Editing a nanobody against a Flavobacteriaceae PAS domain

The surface this nanobody covers is a patch of strands, bordered by loops and parts of helices, on a PAS domain-containing protein from Flavobacteriaceae. It mixes charged side chains with prolines and aromatic rings. All structures and binding changes here are computed, and none is measured in the lab.

Target sequence: MKEAKRKTELKKVRTFANRFNWKNDLDAAFAEHEYEALIITDLDQTIRWVNEGFTTMTGYSKKFALNKTPKFLQGKKTSIASKKNIKEKITQGRPFKETIINYKKDKTPYTCEVKIIPLYNEKTTHFIAFEKQIV

Starting nanobody: QVQLVESGGGLVQAGGSLRLSCAASRSISSIYYMGWYRQAPGKQRELVADINIVGRTKYADSVKGRFTIARDNAKNTAYLQMNSLKPEDTAVYYCNALQLRGSFEELWGQGTQVTVSS

Co-folded model of the target and the binder:
Amino acid sequence: MKEAKRKTELKKVRTFANRFNWKNDLDAAFAEHEYEALIITDLDQTIRWVNEGFTTMTGYSKKFALNKTPKFLQGKKTSIASKKNIKEKITQGRPFKETIINYKKDKTPYTCEVKIIPLYNEKTTHFIAFEKQIV
Amino acid sequence: QVQLVESGGGLVQAGGSLRLSCAASRSISSIYYMGWYRQAPGKQRELVADINIVGRTKYADSVKGRFTIARDNAKNTAYLQMNSLKPEDTAVYYCNALQLRGSFEELWGQGTQVTVSS
Repeated sequence: MKEAKRKTELKKVRTFANRFNWKNDLDAAFAEHEYEALIITDLDQTIRWVNEGFTTMTGYSKKFALNKTPKFLQGKKTSIASKKNIKEKITQGRPFKETIINYKKDKTPYTCEVKIIPLYNEKTTHFIAFEKQIV
Repeated sequence: QVQLVESGGGLVQAGGSLRLSCAASRSISSIYYMGWYRQAPGKQRELVADINIVGRTKYADSVKGRFTIARDNAKNTAYLQMNSLKPEDTAVYYCNALQLRGSFEELWGQGTQVTVSS
């Protein structure tokens, strides 16, 4: 069940990926990183793709989230230090893990573990975030 | 446990060359980059060169044109060819790698001394 869902979501990401000729080992990435939500952004952090788990986790529809930055998930308890670290690592184009407090559509805060991996061909073009709620 | 092991350091006259090697102690998948940092006494550790999984390189301005980094993905090994060495290149050189596994922790070697005499 969990593996079948993972394989189905990997197929969807590969279909999206074909447009960008990414060189990543996506099989390894999906096997090695737990997630409930998946988010793909461009270099400006604009959301270009999300899985169904994103809506379950956040309460926001895919249609609402596409073409926005994840800024709409932030709120009063979202650490300035965490936001700064994420911005720095995104600018560097490096993989990283961060814990951040986000807010659902109904304004309920939740703690999110985010593992972000650059998606690349001859250069970084996108990021994929593997996200899970951790309390 | 994966360890990074540096080799190839030593004493060399100015204008000379050295080749550093860094190998992972066992095969590991998804090393995003391998690289070299250096630290001279009383100075902060600085990037010298790195090379990512697709072969794209970065160099510090102070070594560009003199140093060349290369990587053998099958052996999980990086090489730093250092030519036209200057006394200011004297430092401990640390191998560094970043995996796409786990929490993306950086791996560091124990360092190898490079000393360039005038």

Residues are numbered sequentially along each chain, without an antibody numbering scheme. Each trial edits the reference, meaning the best nanobody so far, and is judged against it.

1. Q: What does changing serine 103 to leucine in CDR3 do? A: It makes a worse predicted binder, so the starting design remains the reference. The serine rests against target Lys97 and hydrogen-bonds to it. Leucine's side chain cannot make that bond, but its position is too uncertain to confirm the cause.

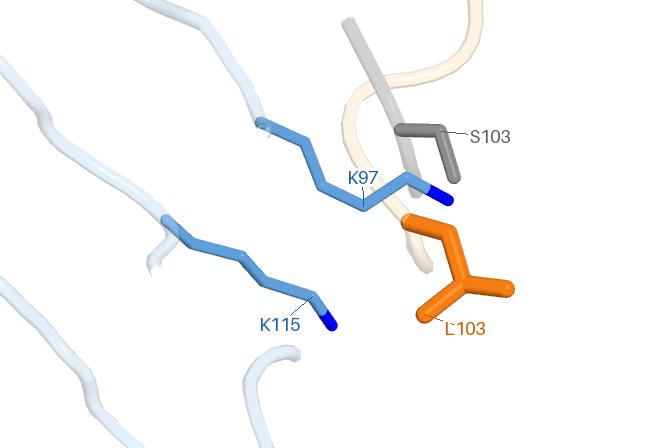
Serine 103 to leucine near target Lys97 and Lys115, with the old side chain gray, the new one orange and target residues blue. The close-ups each come from a single predicted structure, whose polar contacts are dashed; the text goes by what most predictions agree on, which may be fewer bonds.

2. Q: How does leucine 98 to glutamine in CDR3 fare? A: This is a better predicted binder and becomes the reference. Leucine only packs against target Pro95. Glutamine keeps that contact and adds hydrogen bonds to the proline's backbone and to target Arg94. These seem to outweigh the loss of binder Tyr33's bond to the same arginine.

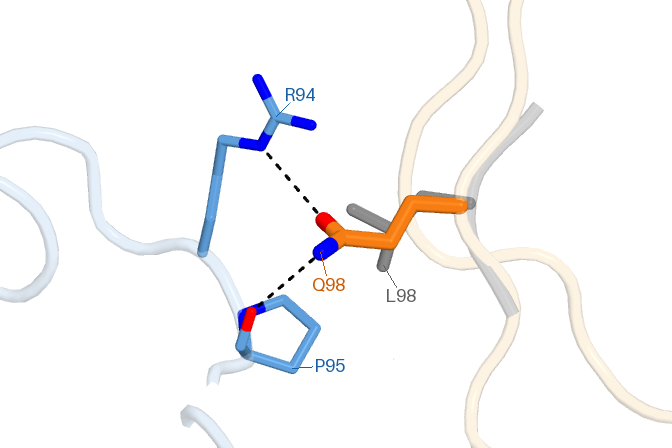
Leucine 98 to glutamine, with target Arg94 and Pro95.

3. Q: What about two CDR2 edits, asparagine 52 to leucine and valine 54 to threonine? A: The pair gives a better predicted binder, and both carry forward. Leucine grazes target Gln92, Gly93 and Thr124, where asparagine has no steady contact. Threonine keeps valine's packing against target Tyr120 and Glu122 and adds Lys123. Elsewhere, binder Tyr37 and Asn96 gain hydrogen bonds to target Arg94, while bonds to target Lys97 and Lys115 disappear. This trial alone cannot divide the credit.

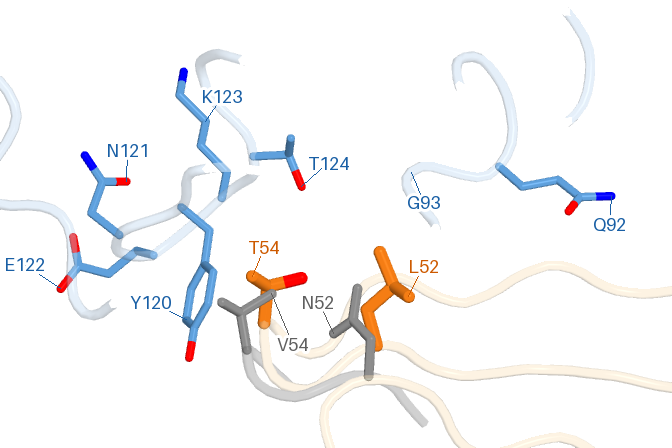
Asparagine 52 to leucine and valine 54 to threonine, with target Gln92, Gly93 and Tyr120 through Thr124.

4. Q: What comes of tyrosine 32 to aspartate in CDR1 with lysine 58 to tyrosine in CDR2? A: A far worse predicted binder results, and both edits are dropped. Binder Tyr32 lies against target Pro95, Pro118 and Tyr120 and bonds to the backbone of Gly93, whereas binder Lys58 has no steady partner. Losing the ring is a plausible cause, but the edits come together and neither new residue is placed reliably.

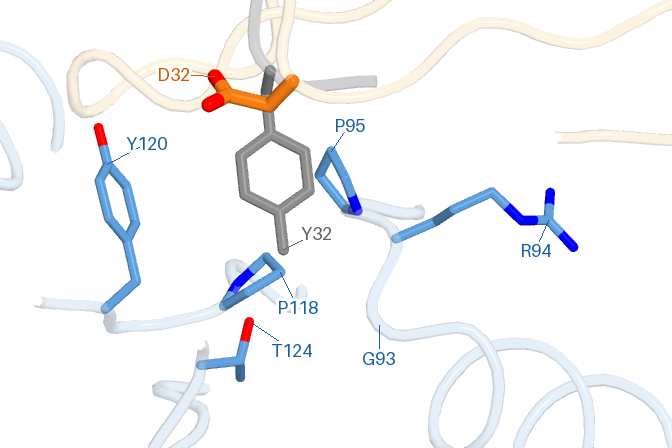
Tyrosine 32 to aspartate, with target Gly93, Pro95, Pro118 and Tyr120.

5. Q: And lysine 58 to asparagine on its own? A: Predicted binding is about the same, and the reference stays. Neither side chain makes lasting contact with the target, which fits a position outside the interface.

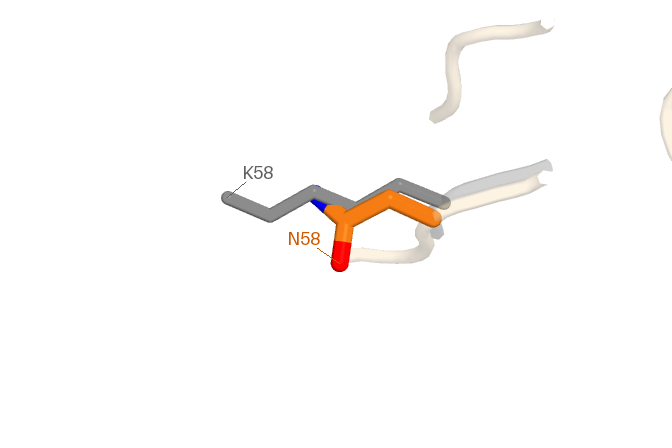
Lysine 58 to asparagine, with no target residue near enough to draw.

6. Q: How do asparagine 96 to arginine and leucine 100 to isoleucine combine in CDR3? A: They make a worse predicted binder and are set aside. Arginine replaces a hydrogen bond to target Arg94 with a nearby like charge. Isoleucine keeps target Ile117 and gains a backbone bond to His33, but loses leucine's packing against target Pro95, Pro118 and Tyr120. Repulsion, poorer fit or both could be responsible.

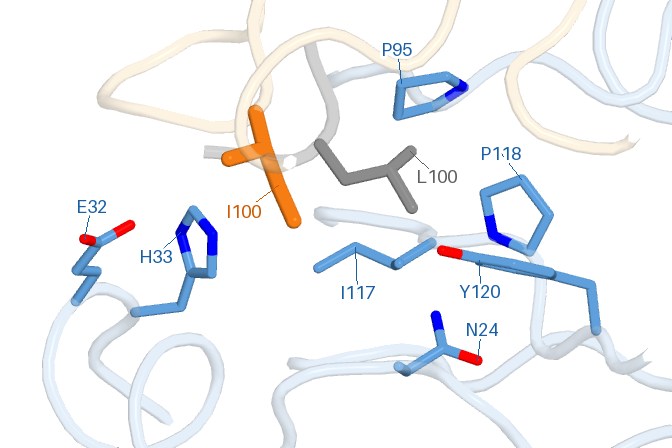
Leucine 100 to isoleucine, with target His33, Pro95, Ile117, Pro118 and Tyr120.

7. Q: What follows from tyrosine 33 to asparagine in CDR1? A: The design is a far worse predicted binder, so tyrosine stays. In the reference it both packs against and hydrogen-bonds to target Arg94, which the shorter asparagine hardly reaches. A new salt bridge from binder Asp50 to that arginine apparently cannot compensate.

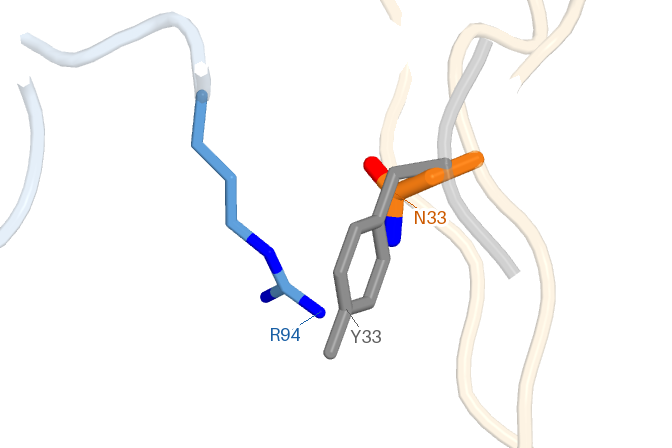
Tyrosine 33 to asparagine beside target Arg94.

8. Q: What about arginine 56 to glutamine in CDR2 with leucine 100 to valine in CDR3? A: Together they yield a far worse predicted binder, and neither is kept. Glutamine gives up arginine's hydrogen bond to the backbone of target Gln92. The smaller valine holds on to target Pro95 but loses Ile117, Pro118 and Tyr120. Shorter reach may matter at either position.

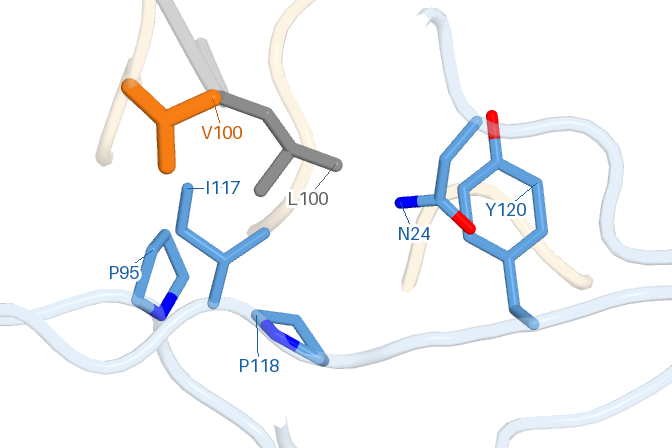
Leucine 100 to valine, with target Pro95, Ile117, Pro118 and Tyr120.

9. Q: How does threonine 54 to tryptophan in CDR2 compare? A: It is about as good a predicted binder, and the reference keeps threonine. Tryptophan retains the packing against target Tyr120, Glu122 and Lys123, and also touches and bonds to Thr124. There seems to be room for bulk here, though the extra contacts bring no clear gain.

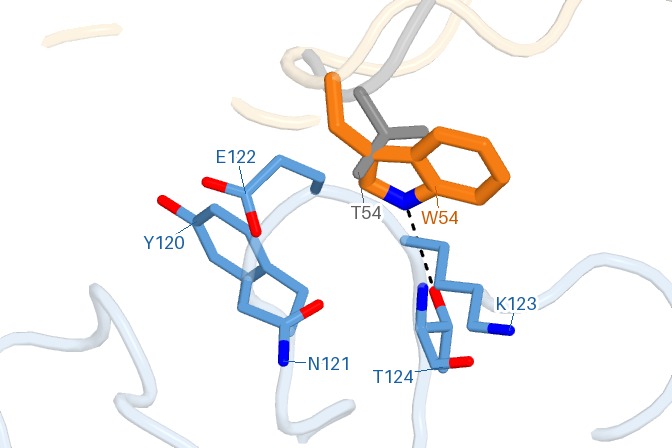
Threonine 54 to tryptophan, with target Tyr120 through Thr124.

10. Q: What does glutamine 98 to threonine do in CDR3? A: It produces a better predicted binder, the new reference. Threonine preserves the hydrogen bond to target Arg94 and the contact with Pro95, and also packs against the arginine. Binder Glu106 now leans on that arginine too, and binder Tyr33 on target Gln92, although a bond to target Gly93 is lost. A compact polar residue may allow a snugger fit.

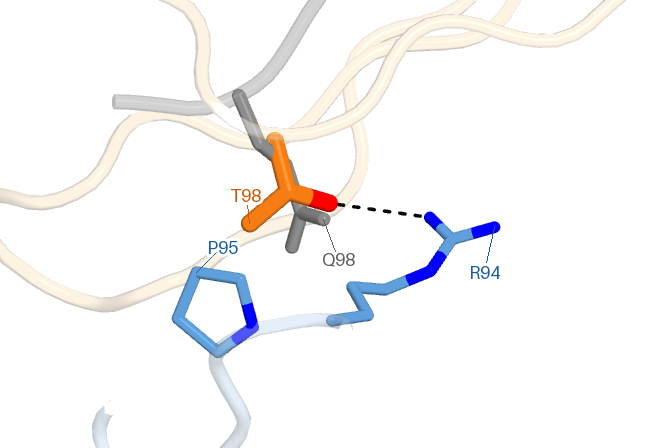
Glutamine 98 to threonine, with target Arg94 and Pro95.

11. Q: And phenylalanine 104 to leucine, also in CDR3? A: The result is a comparable predicted binder, leaving the reference unchanged. Leucine still meets target His33, Phe96 and Lys115 but misses Pro95 and Ile117. Its remaining packing, along with a new salt bridge from binder Glu105 to target Lys97, may be enough.

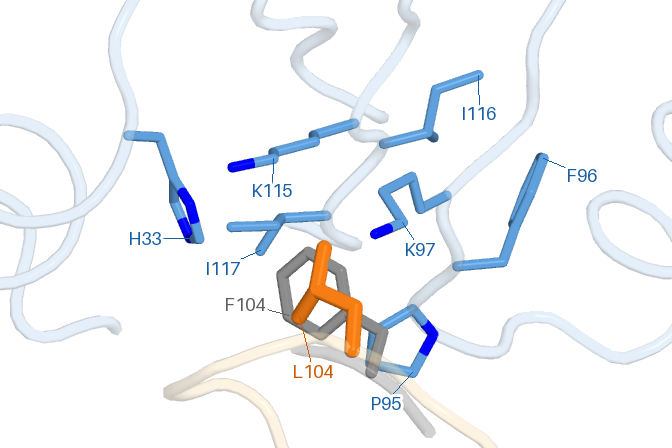
Phenylalanine 104 to leucine, with target His33, Pro95, Phe96, Lys115 and Ile117.

12. Q: What happens with tyrosine 33 to serine in CDR1? A: This is a far worse predicted binder and is discarded. Serine still hydrogen-bonds to target Arg94, but the ring's packing against that residue and target Gln92 is gone. Taken with the asparagine trial, this suggests a small polar group cannot replace the broad aromatic surface.

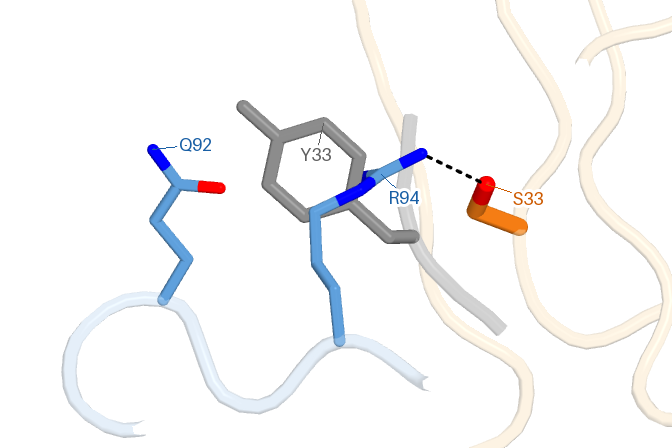
Tyrosine 33 to serine, with target Gln92 and Arg94.

13. Q: What does returning leucine 52 to asparagine in CDR2 do? A: It leaves a far worse predicted binder, so leucine remains. Leucine brushes target Gln92, Gly93 and Thr124, and asparagine only the last. Binder Tyr37 also loses its bond to target Arg94. The reversal isolates leucine's value, but such light contacts do not explain the size of the effect, which may be indirect.

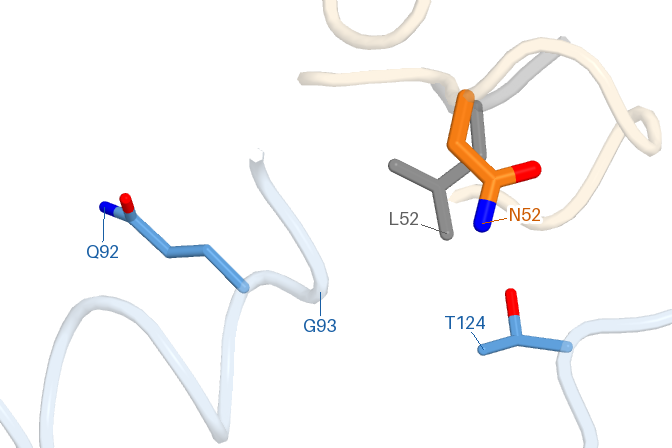
Leucine 52 to asparagine, with target Gln92, Gly93 and Thr124.

14. Q: How does glutamate 106 to threonine in CDR3 fare? A: The nanobody becomes a worse predicted binder, and glutamate is retained. Glutamate forms salt bridges with target Lys89 and Arg94 and packs against the latter, while neutral threonine offers only a hydrogen bond to the arginine. A negative charge appears to suit this positive patch.

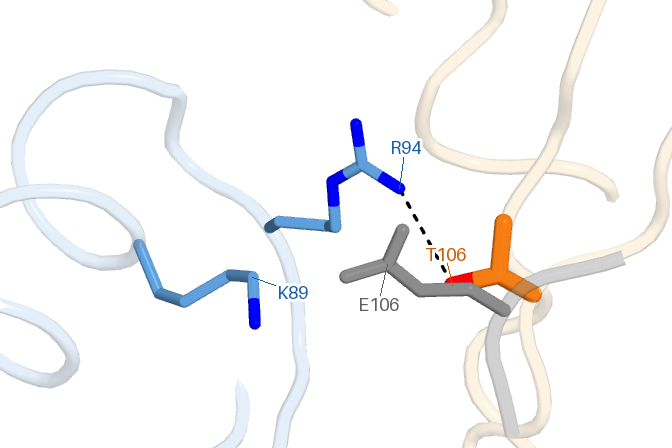
Glutamate 106 to threonine, with target Lys89 and Arg94.

15. Q: What about threonine 54 to serine in CDR2? A: Serine makes a far worse predicted binder and is not adopted. With the methyl group gone, packing against target Tyr120, Glu122 and Lys123 gives way to faint contact with Asn121 and Glu122. Valine, threonine and tryptophan all reach target Tyr120, so the position probably needs a minimum of bulk.

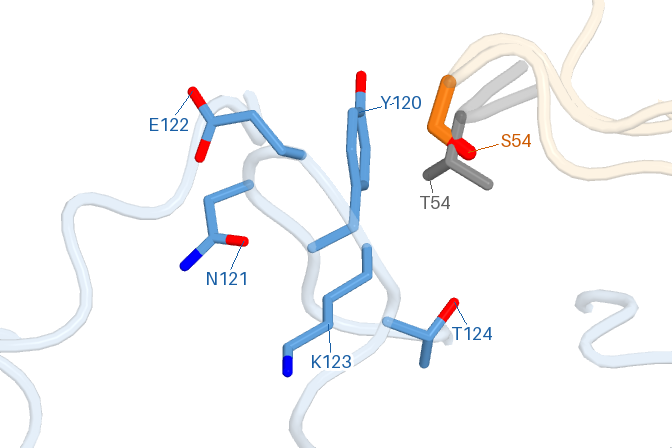
Threonine 54 to serine, with target Tyr120 through Thr124.

16. Q: What comes of tyrosine 33 to phenylalanine in CDR1 with threonine 98 to leucine in CDR3? A: The combination is a far worse predicted binder, and the reference stands. Phenylalanine still lies against target Arg94, and leucine against target Pro95, but neither has a hydroxyl to bond to the arginine. Binder Tyr37 and Asn96 lose their bonds to it as well. Loss of this polar network is a likely cause, though neither edit can be singled out.

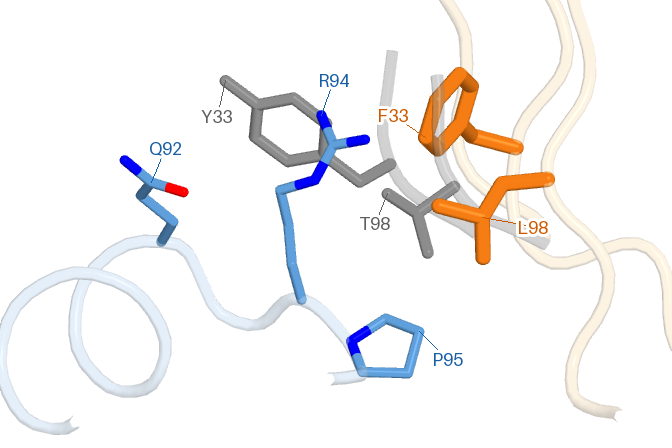
Tyrosine 33 to phenylalanine and threonine 98 to leucine, with target Gln92, Arg94 and Pro95.

The best design overall comes from trial 10. Relative to the start, it carries asparagine 52 to leucine, valine 54 to threonine and leucine 98 to threonine. It is a far better predicted binder, with a confidently modelled interface.

Final nanobody: QVQLVESGGGLVQAGGSLRLSCAASRSISSIYYMGWYRQAPGKQRELVADILITGRTKYADSVKGRFTIARDNAKNTAYLQMNSLKPEDTAVYYCNATQLRGSFEELWGQGTQVTVSS

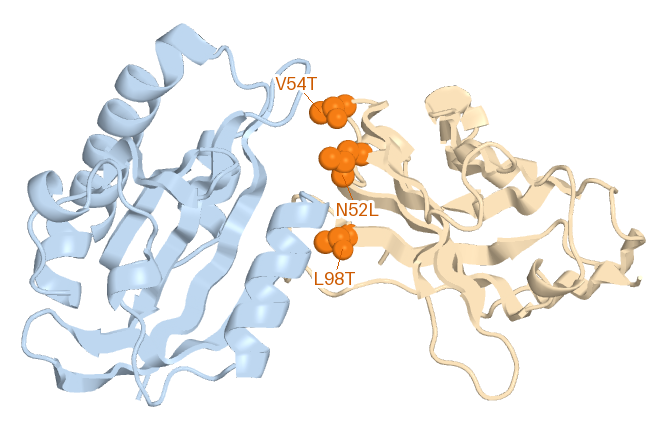
The final complex, with the target pale blue, the binder pale orange and side chains that differ from the start as orange spheres.

So what does this target want? The predictions favor surrounding target Arg94 with hydrogen bonds and close packing. On the binder, that means tyrosine at 33, a compact polar residue at 98 and an acid at 106, supported by Asn96 and framework Tyr37.

They also favor covering target Pro95, Pro118 and Tyr120. Binder Tyr32 and Leu100 share that job, though neither is edited in isolation. In CDR2, leucine is preferred to asparagine at 52, and position 54 does well with threonine or tryptophan. Binder position 104 accepts phenylalanine or leucine, and 58 accepts lysine or asparagine. Binder Arg101 pairs with target Glu32 but goes untested.

For predicted binding, the edits to avoid are small side chains at binder positions 33 and 54, leucine at 103 and loss of the charge at 106. The paired trials also caution against stripping hydrogen bonds from target Arg94 or placing a positive charge beside it.